Designing an antibody Fv against the FAD-binding domain of human NADH-cytochrome b5 reductase-like protein

Our target is the FR-type FAD-binding domain of this protein: ETFVAFCIIAMDRLTKDTYRVRFALPGNSQLGLRPGQHLILRGIVDDLEIQRAYTPISPANAEGYFEVLIKCYQMGLMSRYVESWRVGDTAFWRGPFGDFFYK

Our starting binder is this pair of heavy and light variable domains: VH: EVQLVESGGGLVQPGGSLRLSCAASGFTISDYLFNWVRQAPGKGLEWVGQIFHTNFRETTHYAESVKGRFTISRDDSKNSLYLQMNSLKTEDTAVYYCARYDNDEDENRLYWGQGTTVTVSS VL: DIVMTQTPLSLSVTPGQPASISCKSSQSLLDYFGDIDLNWVLQKPGQSPQRLIYENKNLDSGVPDRFSGSGSGTDFTLKISRVEAEDVGVYYCMQDLLTDTFGQGTKLEIK

In silico complex, binder last:
Amino acid sequence: ETFVAFCIIAMDRLTKDTYRVRFALPGNSQLGLRPGQHLILRGIVDDLEIQRAYTPISPANAEGYFEVLIKCYQMGLMSRYVESWRVGDTAFWRGPFGDFFYK
Amino acid sequence: EVQLVESGGGLVQPGGSLRLSCAASGFTISDYLFNWVRQAPGKGLEWVGQIFHTNFRETTHYAESVKGRFTISRDDSKNSLYLQMNSLKTEDTAVYYCARYDNDEDENRLYWGQGTTVTVSS
Amino acid sequence: DIVMTQTPLSLSVTPGQPASISCKSSQSLLDYFGDIDLNWVLQKPGQSPQRLIYENKNLDSGVPDRFSGSGSGTDFTLKISRVEAEDVGVYYCMQDLLTDTFGQGTKLEIK
């Protein structure tokens, strides 16, 4: 499966260690996840690749975006990657994805 | 060994200014959230403010009692935190602690410094 | 702002007897993942504060198991099953959900 870049269009700190992050989808496309499915985030920290699973909090039929909640831990590698993000940055996710990412 | 050492306390007149330092050793401050906490003589602990690590839009928050008068900053090259206190009042008299927040369940402690005493008096 | 209210503010206990301290928050301390951001902190005479319990019920490293935390929602309790002379000091509940705020403190003394 292939990682796809998505642009961060909003990012908020909800608590000391929890962020809500919104990613853009092309056009009016939908993510299309079934209940129980998740996406895999790829991060690169200090030349090490790490992957973590996240289940979106946005509705499966949300058009044009998806959102995830991410809890960050002190000294966590994925946490360092996530906390470096700014609106306008891209992050790589792999599916399953809906029909917007044809093959 | 993880240590936090506060310094810069002393006697100052009302309306004066003072800068406290918190020197960290045994770890790099750039990865951590920090709090300043104070304790007036014979009183309980009072949160003063916090500073987040620099990677997410370096963010500070302050208690209402100090907002506009106190400023928290950090200097990663000196591995140190600072509390700039302006327009000091007698009710600011306290021992001031800096504390590292730690939410890693495999790592153990909320690390506190020894404190530095600020006395605001004519 | 989240207000933390402790009772009692002072407690005098015979060594070997249990002690219980209550803490109430003005709003729920559950985070978005179901963790409770409630801590108990002890300040022994002449010492810096030290954390005893984090996330409501987890003992910090080196803390004796005669200490326990319980509660949910907005009502929390610290229990000491058998008070010892070394337990004297002031106990604070503290929330760390958004900022930090402390209860007023409970002074524990030995009779």

The site takes in two target strands and their connecting loop, from M11 to Y19, with R13, T15 and K16 at its center. The light chain also reaches L69 and K71, and the heavy chain reaches Q74 and the stretch from E83 to R86.

I label binder residues heavy or light, so the rest belong to the target. Numbering runs sequentially along each chain, with no antibody scheme. Each mutant is built on, and compared with, the best design so far, which I call the template. Every structure and binding effect I describe is computed rather than measured.

1. We begin with heavy D31→G/F52→Y/N55→P. Predicted binding remains comparable, so we keep the starting template. Heavy Y52 lies against R13 and K16 as the phenylalanine did, and adds hydrogen bonds to R13 and the K16 backbone. But heavy G31 gives up M75, and heavy F56 moves from M11 and Y19 to S84 and W85. The gains and losses may cancel.

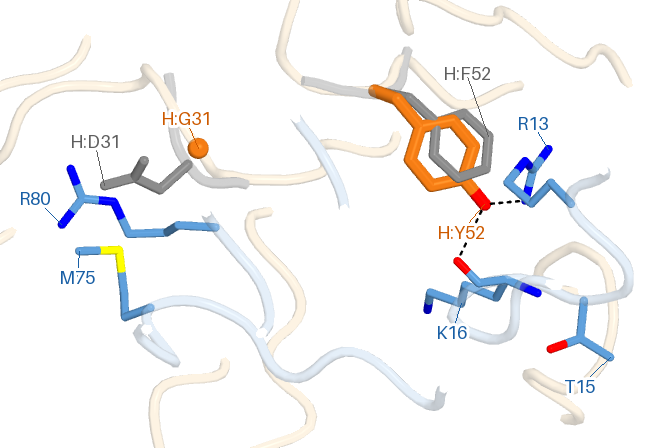
Heavy F52→Y/D31→G, with old side chains in gray, new ones in orange, and target R13, T15, K16, M75 and R80 in blue. The close-ups each come from a single predicted structure, whose polar contacts are dashed; the description keeps to bonds found in a majority of the models.

2. Bearing heavy F56→G/R57→N, the binder is predicted to bind less strongly. In the template, the heavy F56 ring covers M11, R13 and Y19, while heavy R57 has no lasting partner. Glycine cannot supply that surface, but the mutant's pose is too uncertain to establish a cause.

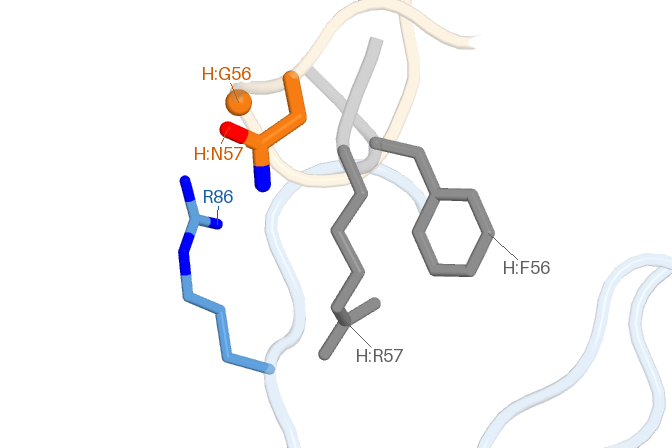
Heavy F56→G/R57→N with target R86, the old binder overlaid on the new pose.

3. Heavy F56→D with light Y32→L/L98→A is predicted to make a far looser binder. The heavy ring goes again, along with the light Y32 ring against L14, T15 and L69 and the light L98 side chain against T15. Thinning the packing on both chains may be too much, though this mutant cannot be placed reliably either.

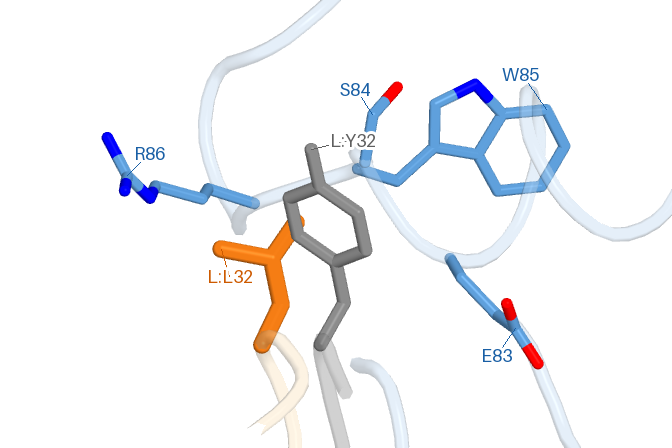
Light Y32→L with target E83 through R86, the old binder overlaid on the new pose.

4. The modelled affinity of heavy F52→Y/N55→P/F56→G comes out even, and the template stays. Heavy P55 takes over M11 and Y19 from the missing ring, while heavy Y52 and T54 rest against R13. This suggests that neighbors can compensate for losing heavy F56.

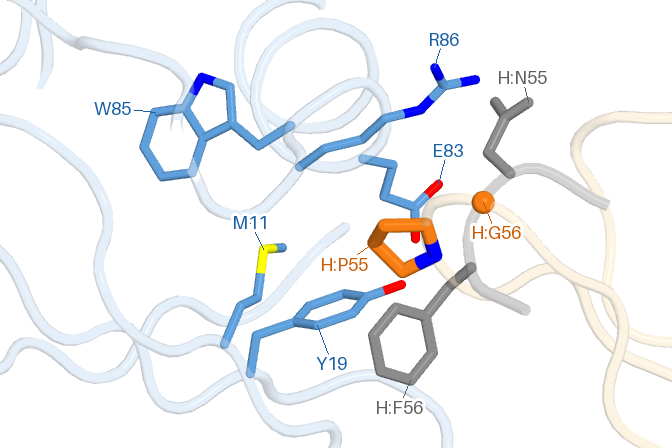
Heavy N55→P/F56→G with target M11, Y19 and R86, the old binder overlaid on the new pose.

5. Heavy H53→R/D102→E/D104→T is predicted to perform better, and becomes the template. Where histidine hydrogen-bonded to E83, the longer, positively charged heavy R53 forms a salt bridge and also reaches Q74. Heavy T104 settles against Q74, which the aspartate did not hold, and heavy E102 still only grazes it. Either the charge pairing or the added packing could be responsible.

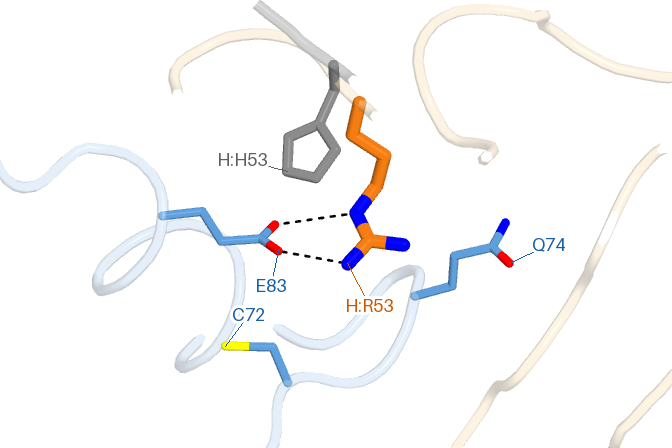
Heavy H53→R with target C72, Q74 and E83.

6. For heavy F56→A with light L97→Q, the verdict is improved predicted affinity, and both changes carry forward. The small heavy A56 sits against S84 and R86 instead of M11, R13 and Y19. Heavy T54 now engages E83, including its backbone, although heavy R53 loses its salt bridge. Light Q97 preserves the leucine's T15 contact and backbone hydrogen bond to K16. Shedding the ring may let the heavy loop fit differently, but we cannot separate the two changes.

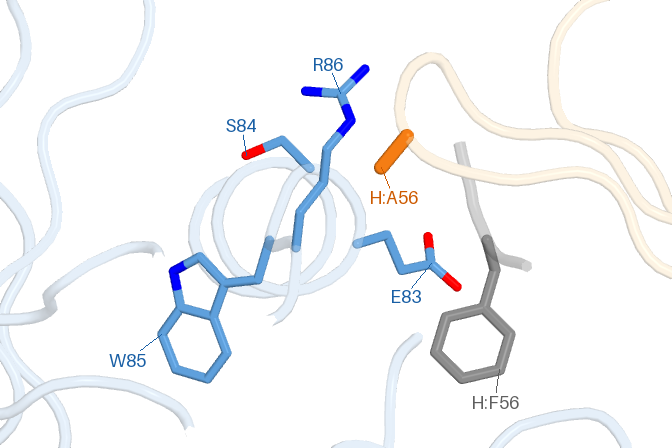
Heavy F56→A with target E83 through R86, the old binder overlaid on the new pose.

7. After heavy N55→S/N103→I with light D37→Y, computed binding improves slightly, giving us a new template. Light Y37 trades a salt bridge to K16 for hydrogen bonds to T15 and D17 and packing against T15 and K16. Heavy I103 leans on K16 rather than Y73, keeping its backbone bonds to Q74, while heavy S55 loosens from S84 and R86. Lysine has a long hydrocarbon stem, and surrounding it may repay the lost charge pair.

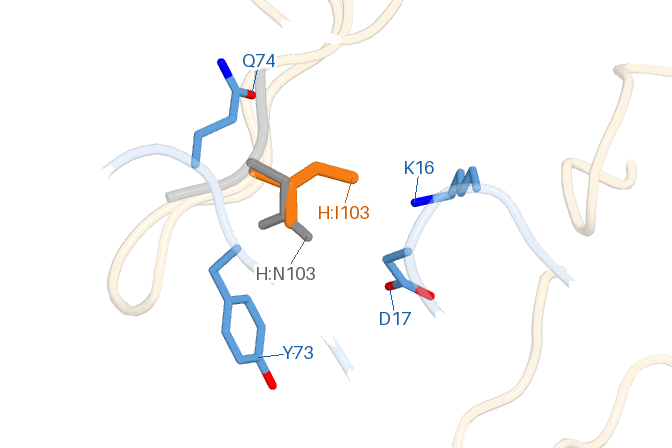
Heavy N103→I with target K16, D17, Y73 and Q74.

8. Carrying heavy R57→F/T104→N and light Y37→K, the binder is expected to bind less strongly. In the template, heavy R57 now touches M11 and hydrogen-bonds to the backbone of E83 and W85. Phenylalanine has no side-chain donors and rests on Y19 instead. Heavy N104 only brushes Q74. Light K37 pairs with D17 but sits near the positive K71, so repulsion may add to these losses.

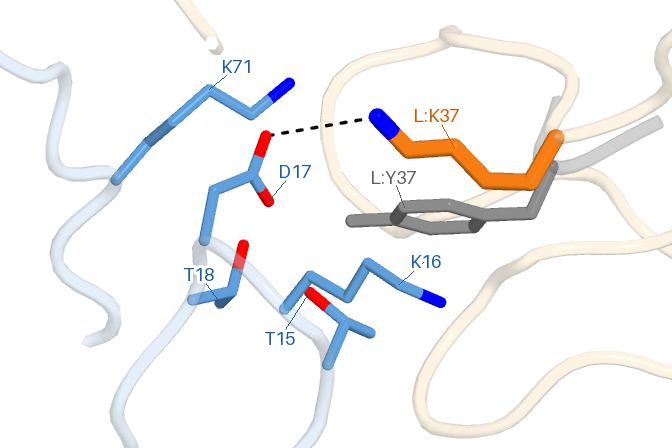
Light Y37→K with target T15 through T18 and K71.

9. Heavy A56→N with light D96→W/Q97→Y is predicted to make the binder neither tighter nor looser, so we leave it aside. Heavy N56 exchanges S84 and R86 for hydrogen bonds to R13 and Y19. Light W96 loses the salt bridge to K16 but still lies against it. Light Y97 keeps the backbone bond to K16, which asks little of its side chain.

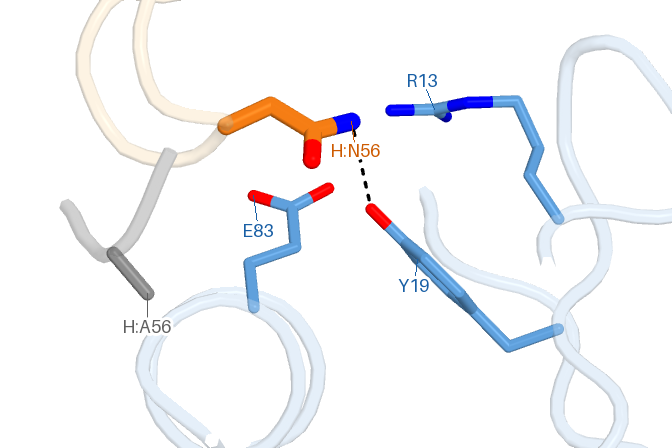
Heavy A56→N with target R13, Y19 and E83, the old binder overlaid on the new pose.

10. The computed affinity of heavy F52→G/A56→G/R57→G comes out behind the template's. Heavy G52 lets go of R13, and heavy G56 and G57 merely skim the region around R86. Heavy T54 loses E83 as well. Three glycines remove contact surface and probably make this loop more flexible and costlier to hold in place.

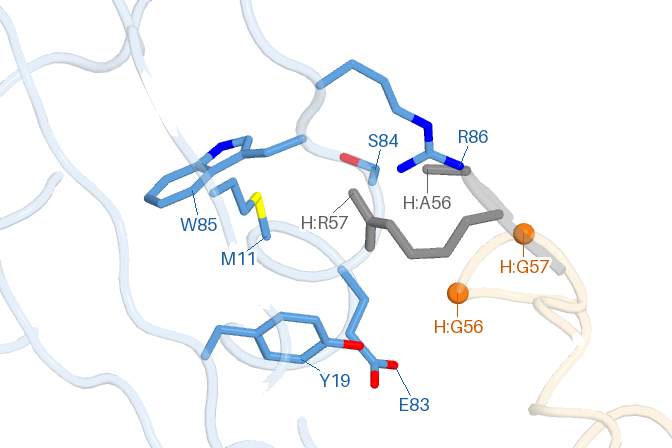
Heavy R57→G/A56→G with target M11, Y19 and E83 through R86.

11. Heavy D31→T/A56→H with light L98→E performs far worse in the prediction. Yet heavy T31 gains Q74 and M75, heavy H56 hydrogen-bonds to Y19 and E83, and light E98 forms a salt bridge with R13. The cost may lie in replacing leucine's packing on R13 and T15 with a charge that must shed water, or in losing the alanine's fit at S84 and R86. The contacts alone do not explain so large a drop.

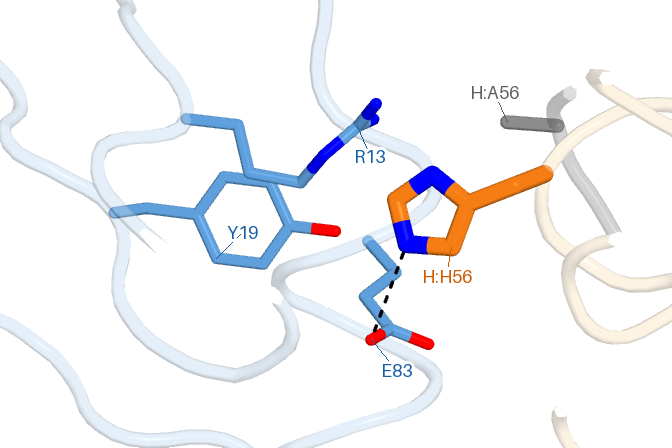
Heavy A56→H with target R13, Y19 and E83, the old binder overlaid on the new pose.

12. For heavy A56→Y with light F33→D/Y37→I, predicted affinity is diminished. Light D33 makes a salt bridge to K71 but forfeits the ring's packing on L69 and K71. Light I37 loses the tyrosine's hold on T15 through D17. Heavy Y56 turns to M11, Y19 and E83, and the binder shifts on the target. The missing light-chain rings are plausible causes.

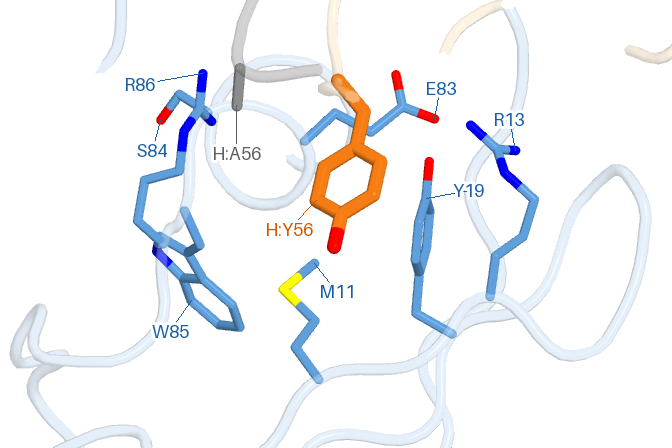
Heavy A56→Y with target M11, R13, Y19 and E83 through R86.

13. After heavy F52→W/I103→Q with light D96→W, modelled binding remains comparable, and the template stands. Heavy W52 extends from R13 to K16, while light W96 replaces the K16 salt bridge with a hydrogen bond from its backbone. Heavy Q103 leaves K16 to hydrogen-bond with D17. Its backbone still holds Q74, which may be why the change is tolerated.

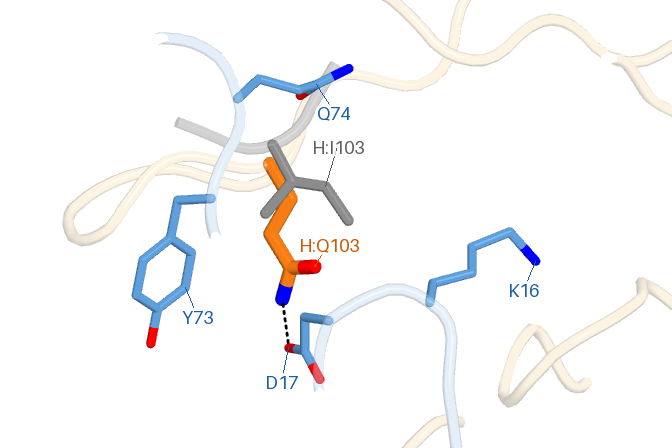
Heavy I103→Q with target K16, D17, Y73 and Q74.

14. With heavy F52→Y/A56→G/I103→N, the binder is expected to bind with about the same strength, and we keep the template. Heavy Y52 stays on R13 and adds hydrogen bonds to Y19 and E83, perhaps offsetting those that heavy T54, G56 and R57 give up. Heavy N103 returns to Y73, its backbone bonds to Q74 intact.

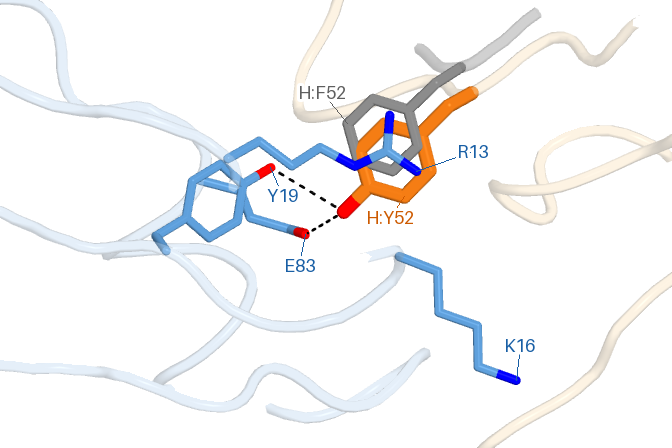
Heavy F52→Y with target R13, K16, Y19 and E83.

15. Heavy Y32→L/F52→E with light F33→S gives a looser binder by prediction. Heavy L32, like the tyrosine, hardly reaches Q74. Heavy E52 swaps ring packing on R13 for a salt bridge, and the small light S33 loses L69 and most of its contact with K71. The pose changes, bringing heavy R53 near the like-charged R13. Again, a new charge pair seems not to repay lost aromatic surface.

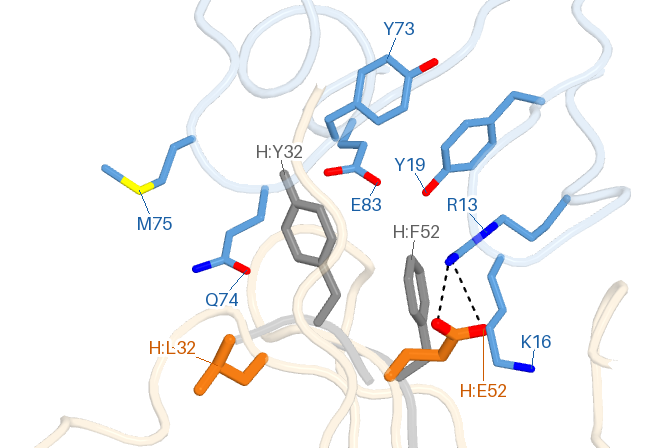
Heavy F52→E/Y32→L with target R13, K16, Q74 and E83.

16. The predicted affinity of heavy D31→G/F52→R with light Q97→L comes out behind. Light L97 keeps the glutamine's contacts, and the heavy G31 backbone bonds to Q74. Heavy R52 hydrogen-bonds to Y19 but puts a positive charge beside R13. That repulsion may contribute, as may heavy L33 leaving K16 and heavy T54 leaving E83.

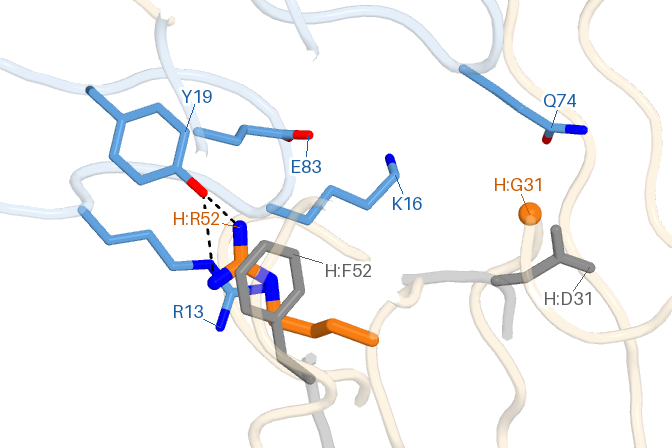
Heavy F52→R/D31→G with target R13, K16, Y19, Q74 and E83.

The best design overall is therefore mutant 7, which carries heavy H53→R/N55→S/F56→A/D102→E/N103→I/D104→T and light D37→Y/L97→Q. It is predicted to bind far better than the start, with moderate confidence in the modelled interface.

Here is its sequence: VH: EVQLVESGGGLVQPGGSLRLSCAASGFTISDYLFNWVRQAPGKGLEWVGQIFRTSARETTHYAESVKGRFTISRDDSKNSLYLQMNSLKTEDTAVYYCARYEITEDENRLYWGQGTTVTVSS VL: DIVMTQTPLSLSVTPGQPASISCKSSQSLLDYFGDIYLNWVLQKPGQSPQRLIYENKNLDSGVPDRFSGSGSGTDFTLKISRVEAEDVGVYYCMQDQLTDTFGQGTKLEIK

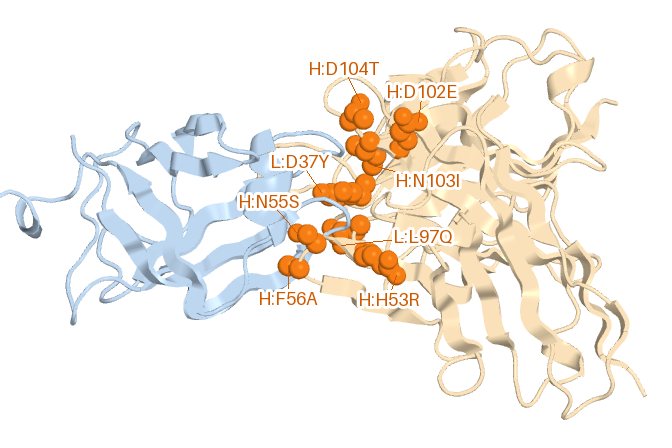
The whole final complex, with the target in pale blue, the binder in pale orange, and side chains that differ from the start as orange spheres.

So what does this target want? Because the changes came in groups, the answer is an inference. The predictions favor surrounding K16 with nonpolar and aromatic side chains, here heavy L33, Y101 and I103 and light Y37, which also hydrogen-bonds to T15 and D17. At R13 they favor an aromatic ring at heavy 52, whether phenylalanine, tyrosine or tryptophan, with leucine at light 98. At L69 and K71 they favor keeping the light Y32 and F33 rings, alongside the acidic light D31 and D35.

Along E83 to R86, the favored arrangement has a small residue at heavy 56, with heavy T54 and R57 bonding to the target backbone. Heavy 103 and light 97 hold Q74 and K16 through their own backbones and accept varied side chains, while threonine at heavy 104 adds packing on Q74.

The predictions disfavor a charge of either sign at heavy 52, a positive charge near K71, and stripping heavy 52, 56 and 57 to glycine together. Above all, they favor keeping well-packed rings and leucine over trading them for salt bridges, even on a surface as charged as this one.